Target: a bacterial DUF433 domain-containing protein.

Target sequence: MLGKIINIDPEILGGTPVFSGTRVPVKNLFDYLEAGKSIDMFIEDFDTINKKQILQLLELTNKLLLTSTQILNENFA

Starting nanobody binder, numbered sequentially along the chain: QVQLVESGGGLVQAGGSLRLSCAASGSTVSTYAMGWYRQAPGKQRELVAVIYTGGATHYADSVEGRSTISSDNAKNTVYLQLSSLKPEDTAVYYCNAWDKDSIKPSSEYDYWGQGTQVTVSS

This is the structural model for those sequences.
Amino acid sequence: MLGKIINIDPEILGGTPVFSGTRVPVKNLFDYLEAGKSIDMFIEDFDTINKKQILQLLELTNKLLLTSTQILNENFA
Amino acid sequence: QVQLVESGGGLVQAGGSLRLSCAASGSTVSTYAMGWYRQAPGKQRELVAVIYTGGATHYADSVEGRSTISSDNAKNTVYLQLSSLKPEDTAVYYCNAWDKDSIKPSSEYDYWGQGTQVTVSS
């Protein structure tokens, strides 16, 4: 369930998706990774988030990406 | 205990720029996330920008590309640079700080300044 990993609440950063239990945007993880920074650097700066939460998010992201790609390939030839 | 004082608001013509400052005093500014919210008459307070202790930032869609949030830890001050201002940006701008363990904005768990008025004329 996405609600155990990601929280979307209009009262929290205007509805920006955050890691559940925090006010830390999920996007900030990807900003770090895209800048070449490690998961450990991210956790050092956002110490309310642990490595397990990040790995769970990445696993979910991977599954969603692969599923979406499969659907698109099957519907467009 | 954290006390926040905003400054730098005023009247500016559309297309202009302003730099807002939020001076913090108290025991633990560097352990908090800090941000800017704004409230126009008759509207709900809305997020503008956030900066975290590690320097990461987040911007509301309405100001992305037109604003920059930054910090000067030596002065315990956070800045919001607004550019390409529009009449819709007219609001009272509030500085806000919160404990990194706080999940939701709250008058009991967040610190808020008194606000600074920004008025953008056409």

All structures and outcomes here are computed by prediction, and none is measured.

## Mutant 1: position 100

What does swapping the binder's CDR3 lysine 100 to aspartate do?

Prediction: The effect is strongly negative. Lys100 forms a salt bridge with target Asp47, whereas the mutant has no reliable pose. Facing one acid with another probably causes repulsion.

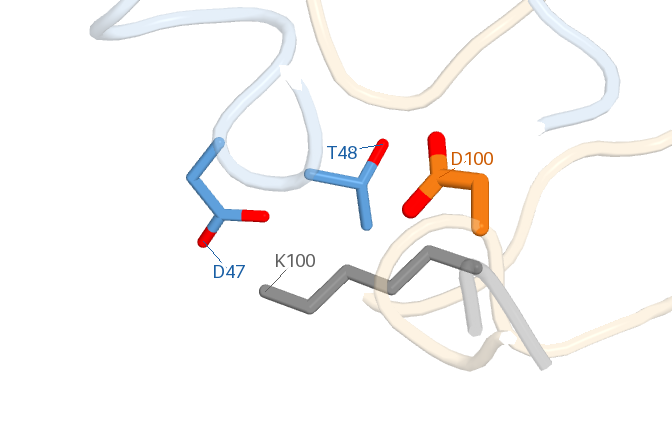
Lysine 100 to aspartate, overlaid on the earlier pose near target Asp47 and Thr48, with the old side chain gray, the new orange and target residues blue. Throughout, dashed lines are the polar contacts of just the one model drawn; the text counts only contacts that most of the models share.

## Mutant 2: positions 102 and 110

What about serine 102 to threonine with aspartate 110 to glycine, both in CDR3?

Prediction: A large loss, with no dependable pose. Ser102 hydrogen-bonds to target Arg23, and Asp110 pairs with its charge. Glycine cannot keep that salt bridge, though either swap could be responsible.

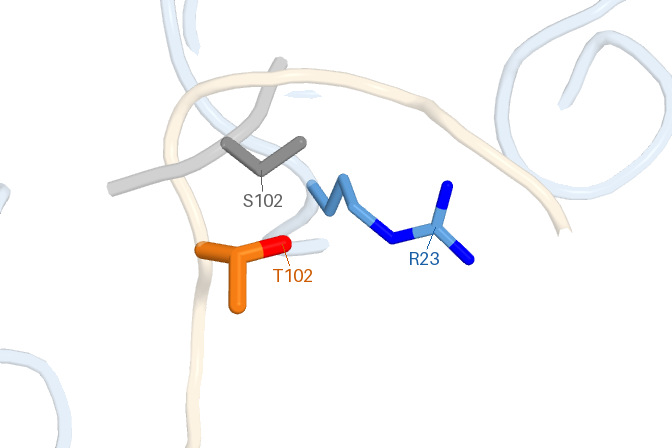
Serine 102 to threonine beside target Arg23.

## Mutant 3: position 101

How does CDR3 aspartate 101 to tyrosine fare?

Prediction: It outperforms the start in silico and becomes the best design so far. Asp101 only grazes target Thr48, which binder Lys100 now packs against. Tyr101 makes no lasting contact, so the benefit may come from removing negative charge near target Asp47.

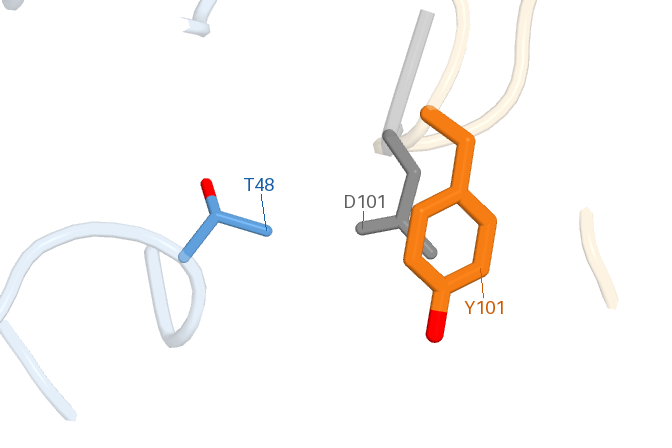
Aspartate 101 to tyrosine near target Thr48.

## Mutant 4: positions 52 and 96

What follows from CDR2 tyrosine 52 to tryptophan plus CDR3 asparagine 96 to isoleucine?

Prediction: Computed affinity is much lower, and the pose is uncertain. On the target, Tyr52 hydrogen-bonds to the Arg23 backbone and lies against Val24, Pro25 and Phe46, while Asn96 only brushes Arg23. Tryptophan lacks the hydroxyl and may fit poorly, but neither swap is tested alone.

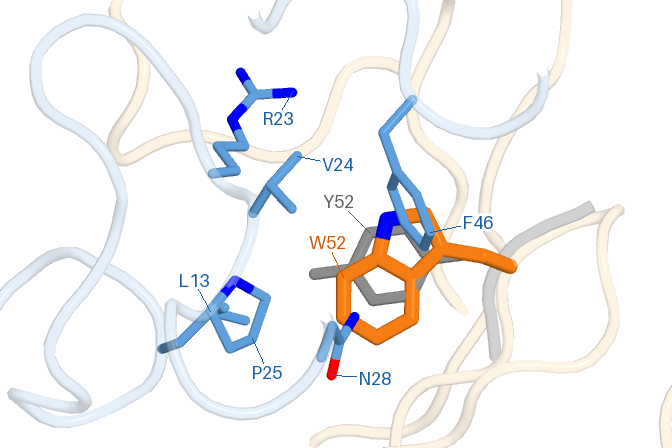
Tyrosine 52 to tryptophan among target Arg23, Val24, Pro25 and Phe46.

## Mutant 5: positions 31 and 104

What if CDR1 threonine 31 goes to serine and CDR3 lysine 104 to arginine?

Prediction: Little changes, and neither swap is kept. Position 31 has no steady contact either way. Arg104 retains lysine's salt bridge to target Asp9 and adds one to target Glu11, but stops packing on target Ile12.

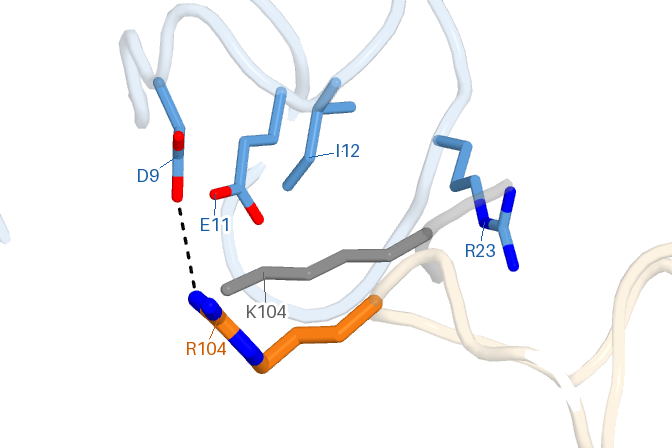
Lysine 104 to arginine near target Asp9, Glu11 and Ile12.

## Mutant 6: positions 103 and 104

How do isoleucine 103 to tryptophan and lysine 104 to methionine affect CDR3?

Prediction: The pair is about neutral and is set aside. Trp103 extends the packing from target Gly21 to Thr22. Met104 still touches target Ile12 but loses the bonds to target Asp9 and Arg23, suggesting that charge here is dispensable.

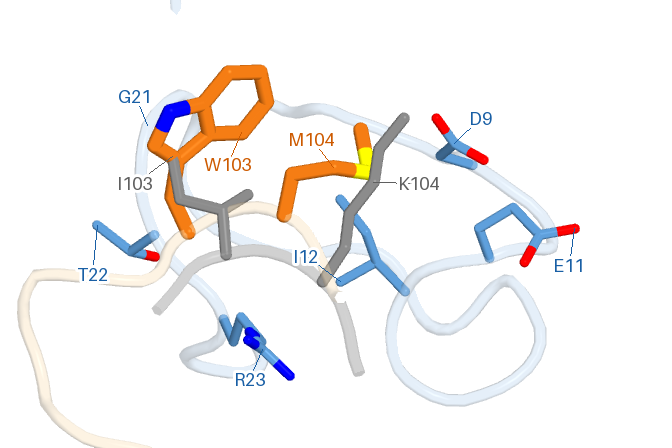
Isoleucine 103 to tryptophan and lysine 104 to methionine near target Asp9, Ile12, Gly21 and Thr22.

## Mutant 7: position 104

And lysine 104 to tyrosine alone?

Prediction: Modelled affinity is essentially unchanged, so lysine stays. Tyr104 replaces the salt bridge to target Asp9 with a hydrogen bond and rests on target Glu11 and Ile12. Quite different long side chains seem to serve here.

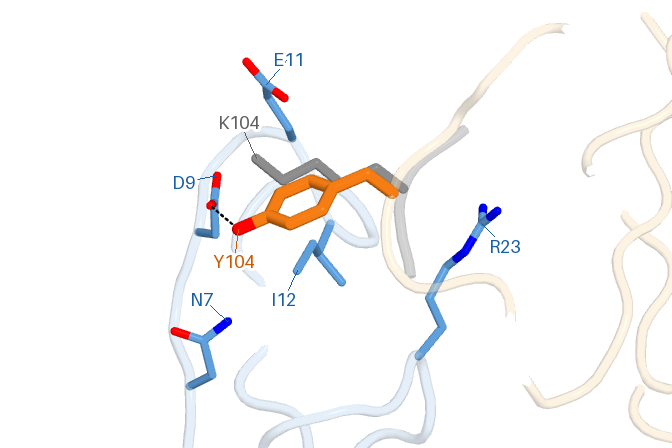
Lysine 104 to tyrosine near target Asp9, Glu11 and Ile12.

## Mutant 8: position 100

What does lysine 100 to serine do?

Prediction: It underperforms the best design so far in silico. Serine hardly reaches target Asp47 and Thr48, giving up lysine's packing and salt bridge. The loss is milder than with aspartate, consistent with removing an attraction without adding repulsion.

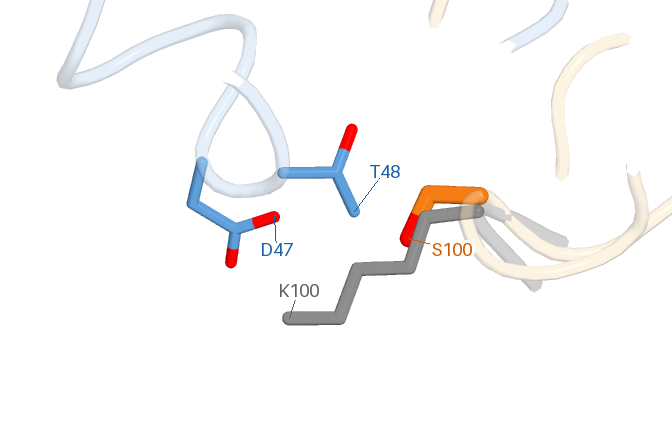
Lysine 100 to serine near target Asp47 and Thr48.

## Mutant 9: positions 54 and 103

What comes of CDR2 glycine 54 to asparagine with isoleucine 103 to aspartate?

Prediction: There is no clear change, and neither is retained. Asn54 hydrogen-bonds to the backbone of target Asp45, which glycine only skims, and Asp103 touches target Gly21 as isoleucine does. Binder Glu64 gains a salt bridge to target Lys27 while Lys100 loses its own, so the changes may cancel.

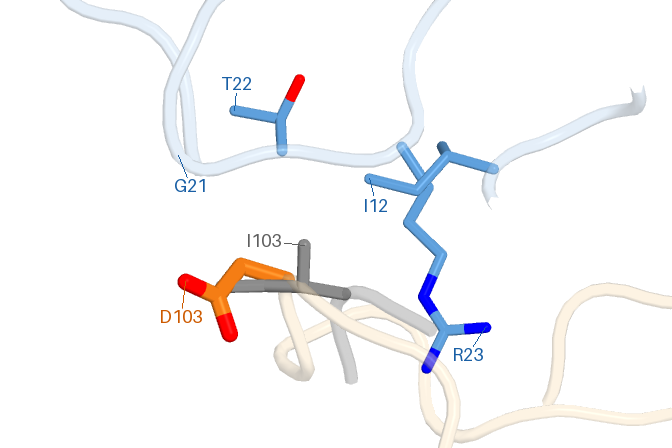
Isoleucine 103 to aspartate near target Gly21 and Thr22.

## Mutant 10: positions 32 and 52

How does the binder respond to CDR1 tyrosine 32 to glycine with tyrosine 52 to arginine?

Prediction: The effect is sharply unfavorable, and no convincing pose emerges. Both tyrosines pack against target Val24 and Phe46. Losing their rings probably uncovers this hydrophobic patch, though their separate contributions are unknown.

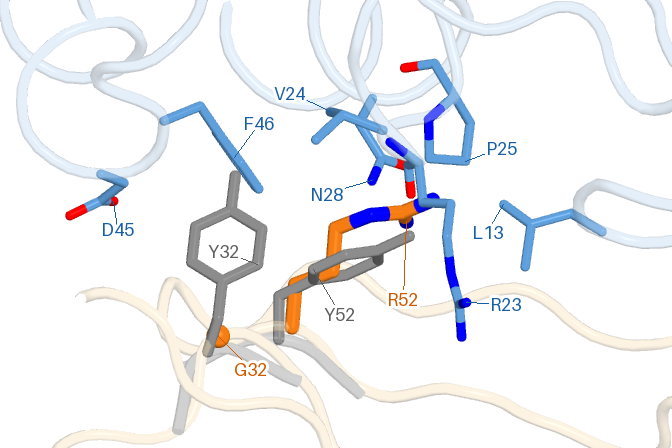
Tyrosine 52 to arginine and tyrosine 32 to glycine, overlaid on the earlier pose near target Val24, Pro25 and Phe46.

## Mutant 11: positions 58 and 103

What about CDR2 histidine 58 to phenylalanine with isoleucine 103 to valine?

Prediction: A gain, making this the best design so far. Phe58 gives up histidine's hydrogen bond to target Thr16 but packs on target Thr16, Pro25 and now Lys27. Val103 stays against target Gly21, and its backbone bonds to target Arg23. A less polar ring may suit the surface around the proline, but the swaps cannot be credited separately.

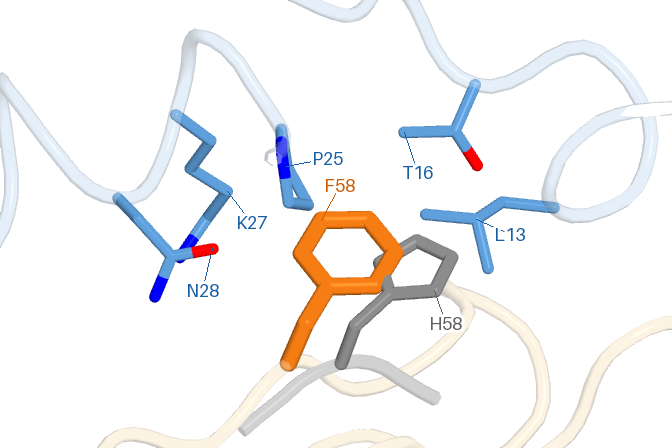
Histidine 58 to phenylalanine against target Thr16, Pro25 and Lys27.

## Mutant 12: positions 101 and 105

What happens with tyrosine 101 to phenylalanine and proline 105 to serine in CDR3?

Prediction: Computed affinity is lower. Phe101 touches target Thr48 as Tyr101 now does, but Ser105 loses most of proline's packing on target Glu11 and Arg23. Either that or the missing tyrosine hydroxyl could matter.

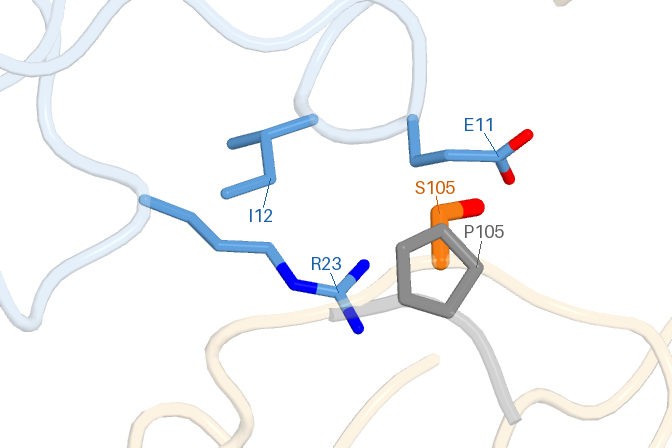
Proline 105 to serine near target Glu11 and Arg23.

## Mutant 13: positions 54 and 105

How do glycine 54 to proline and proline 105 to lysine fare together?

Prediction: The effect is positive, and both join the best design so far. Position 54 makes no steady contact before or after. Lys105 trades proline's packing for contact with target Ile12 and a backbone hydrogen bond to target Arg23. Binder Ser107 gains a backbone bond to target Glu11, and Tyr101 hydrogen-bonds to target Asp47 as Lys100 loses its salt bridge. CDR3 appears to resettle, though Pro54 may also help by stiffening CDR2.

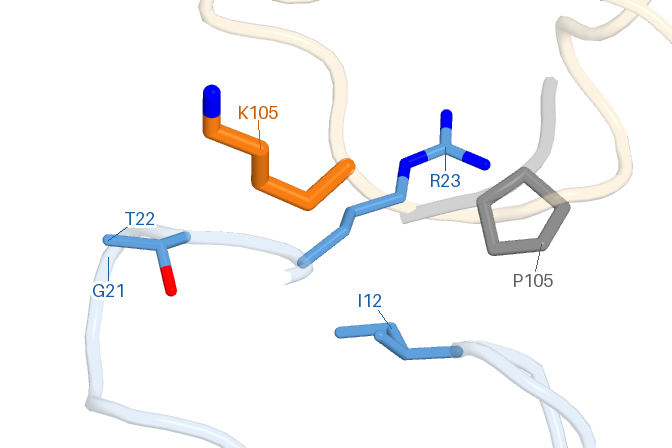
Proline 105 to lysine near target Ile12 and Arg23, with the earlier binder overlaid on the new pose.

## Mutant 14: position 110

What does aspartate 110 to glutamate do?

Prediction: The swap is computed to be unfavorable. The salt bridge to target Arg23 survives, but Tyr52 packing and the Lys104 backbone bond to that arginine disappear, as does the backbone pairing of Ser107 with target Glu11. The longer acid probably disturbs the arrangement around the arginine.

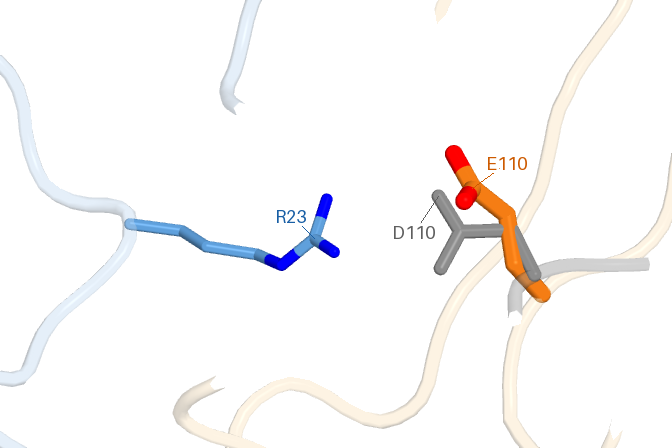
Aspartate 110 to glutamate beside target Arg23.

## Mutant 15: positions 55 and 101

What if CDR2 glycine 55 goes to asparagine and tyrosine 101 to alanine?

Prediction: The pair underperforms in silico. Asn55 makes a backbone hydrogen bond to the target's Tyr32, which glycine scarcely meets. Ala101 forfeits tyrosine's contacts with target Asp47 and Thr48, a plausible cause, although both swaps may contribute.

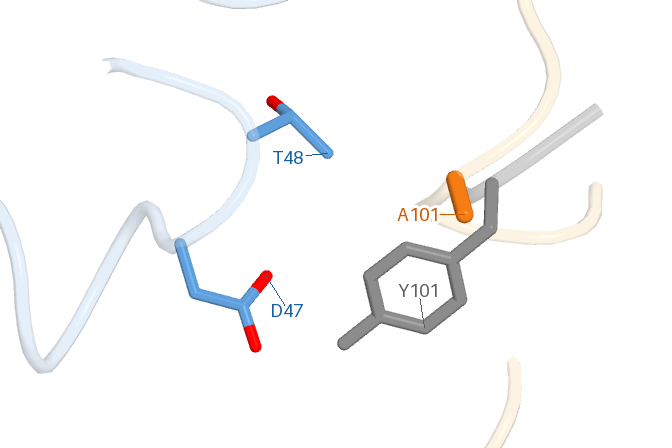
Tyrosine 101 to alanine near target Asp47 and Thr48.

## Mutant 16: position 98

How does CDR3 tryptophan 98 to serine fare?

Prediction: Modelled affinity falls steeply, and no reliable pose remains. Trp98 packs against target Leu13 and Arg23. Its broad ring suits both a hydrophobic side chain and arginine's flat charged group, and serine is presumably too small to replace it.

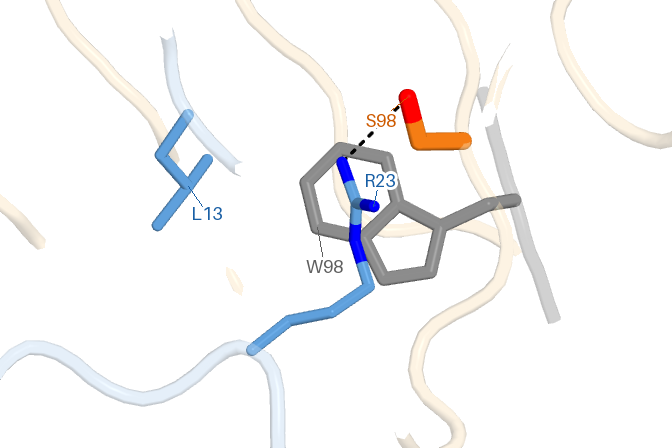
Tryptophan 98 to serine near target Leu13 and Arg23.

## Mutant 17: position 107

What follows from CDR3 serine 107 to phenylalanine?

Prediction: A loss. Phe107 keeps the backbone pairing with target Glu11 and packs against it, but loses serine's other hydrogen bonds to that residue. A hydroxyl seems a better partner for this acid than a nonpolar ring.

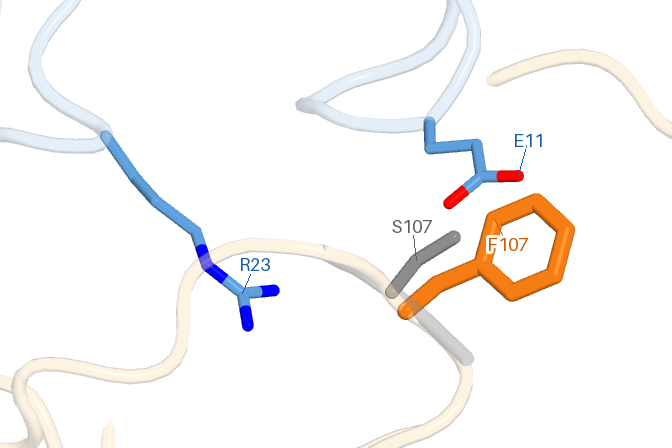
Serine 107 to phenylalanine beside target Glu11.

## Mutant 18: position 58

What does phenylalanine 58 to tyrosine do?

Prediction: Computed affinity is about level, so phenylalanine stays. Both rings rest on target Thr16, Pro25 and Lys27, and the hydroxyl adds no evident bond.

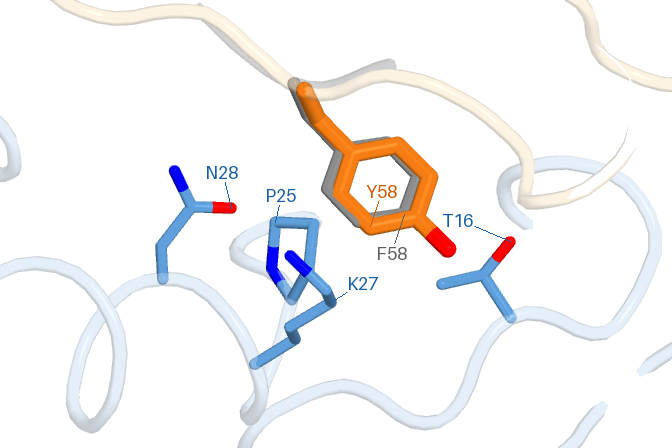
Phenylalanine 58 to tyrosine against target Thr16, Pro25 and Lys27.

## The final design

Mutant 13 is the overall best, with predicted affinity far above the start. It carries glycine 54 to proline, histidine 58 to phenylalanine, aspartate 101 to tyrosine, isoleucine 103 to valine and proline 105 to lysine.

Final sequence: QVQLVESGGGLVQAGGSLRLSCAASGSTVSTYAMGWYRQAPGKQRELVAVIYTPGATFYADSVEGRSTISSDNAKNTVYLQLSSLKPEDTAVYYCNAWDKYSVKKSSEYDYWGQGTQVTVSS

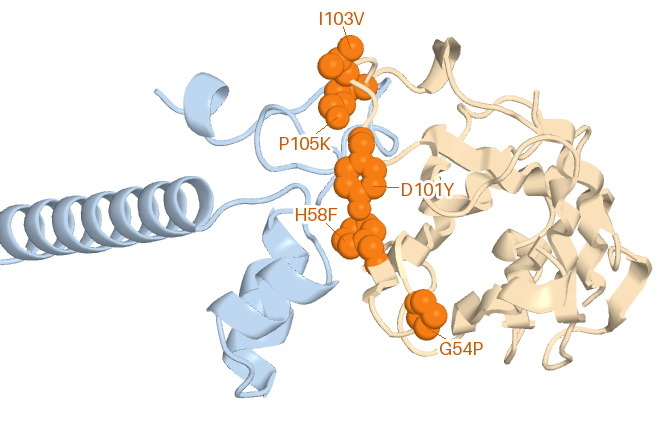
The final complex, with the target pale blue, the binder pale orange and side chains that differ from the start as orange spheres.

## What this target wants

The predictions favor a binder that surrounds target Arg23 with tryptophan at 98, a short acid at 110 and backbone hydrogen bonds from CDR3. They also favor aromatic cover for the target's nonpolar surface: Trp98 on Leu13, Tyr52 on Pro25 and Phe46, and phenylalanine or tyrosine at 58 on Thr16, Pro25 and Lys27.

Near target Asp47 and Thr48, the preferred binder residues are Lys100 and Tyr101, while target Glu11 is best met by Ser107. Binder Lys105 accompanies a predicted gain, though only alongside Pro54. Positions 103 and 104 tolerate varied side chains.

The predictions argue against acids at 100 or 101, shrinking Trp98 or Lys100, lengthening Asp110 and putting a nonpolar ring at 107. Replacing Tyr52 also looks risky, although it is only tested alongside other swaps.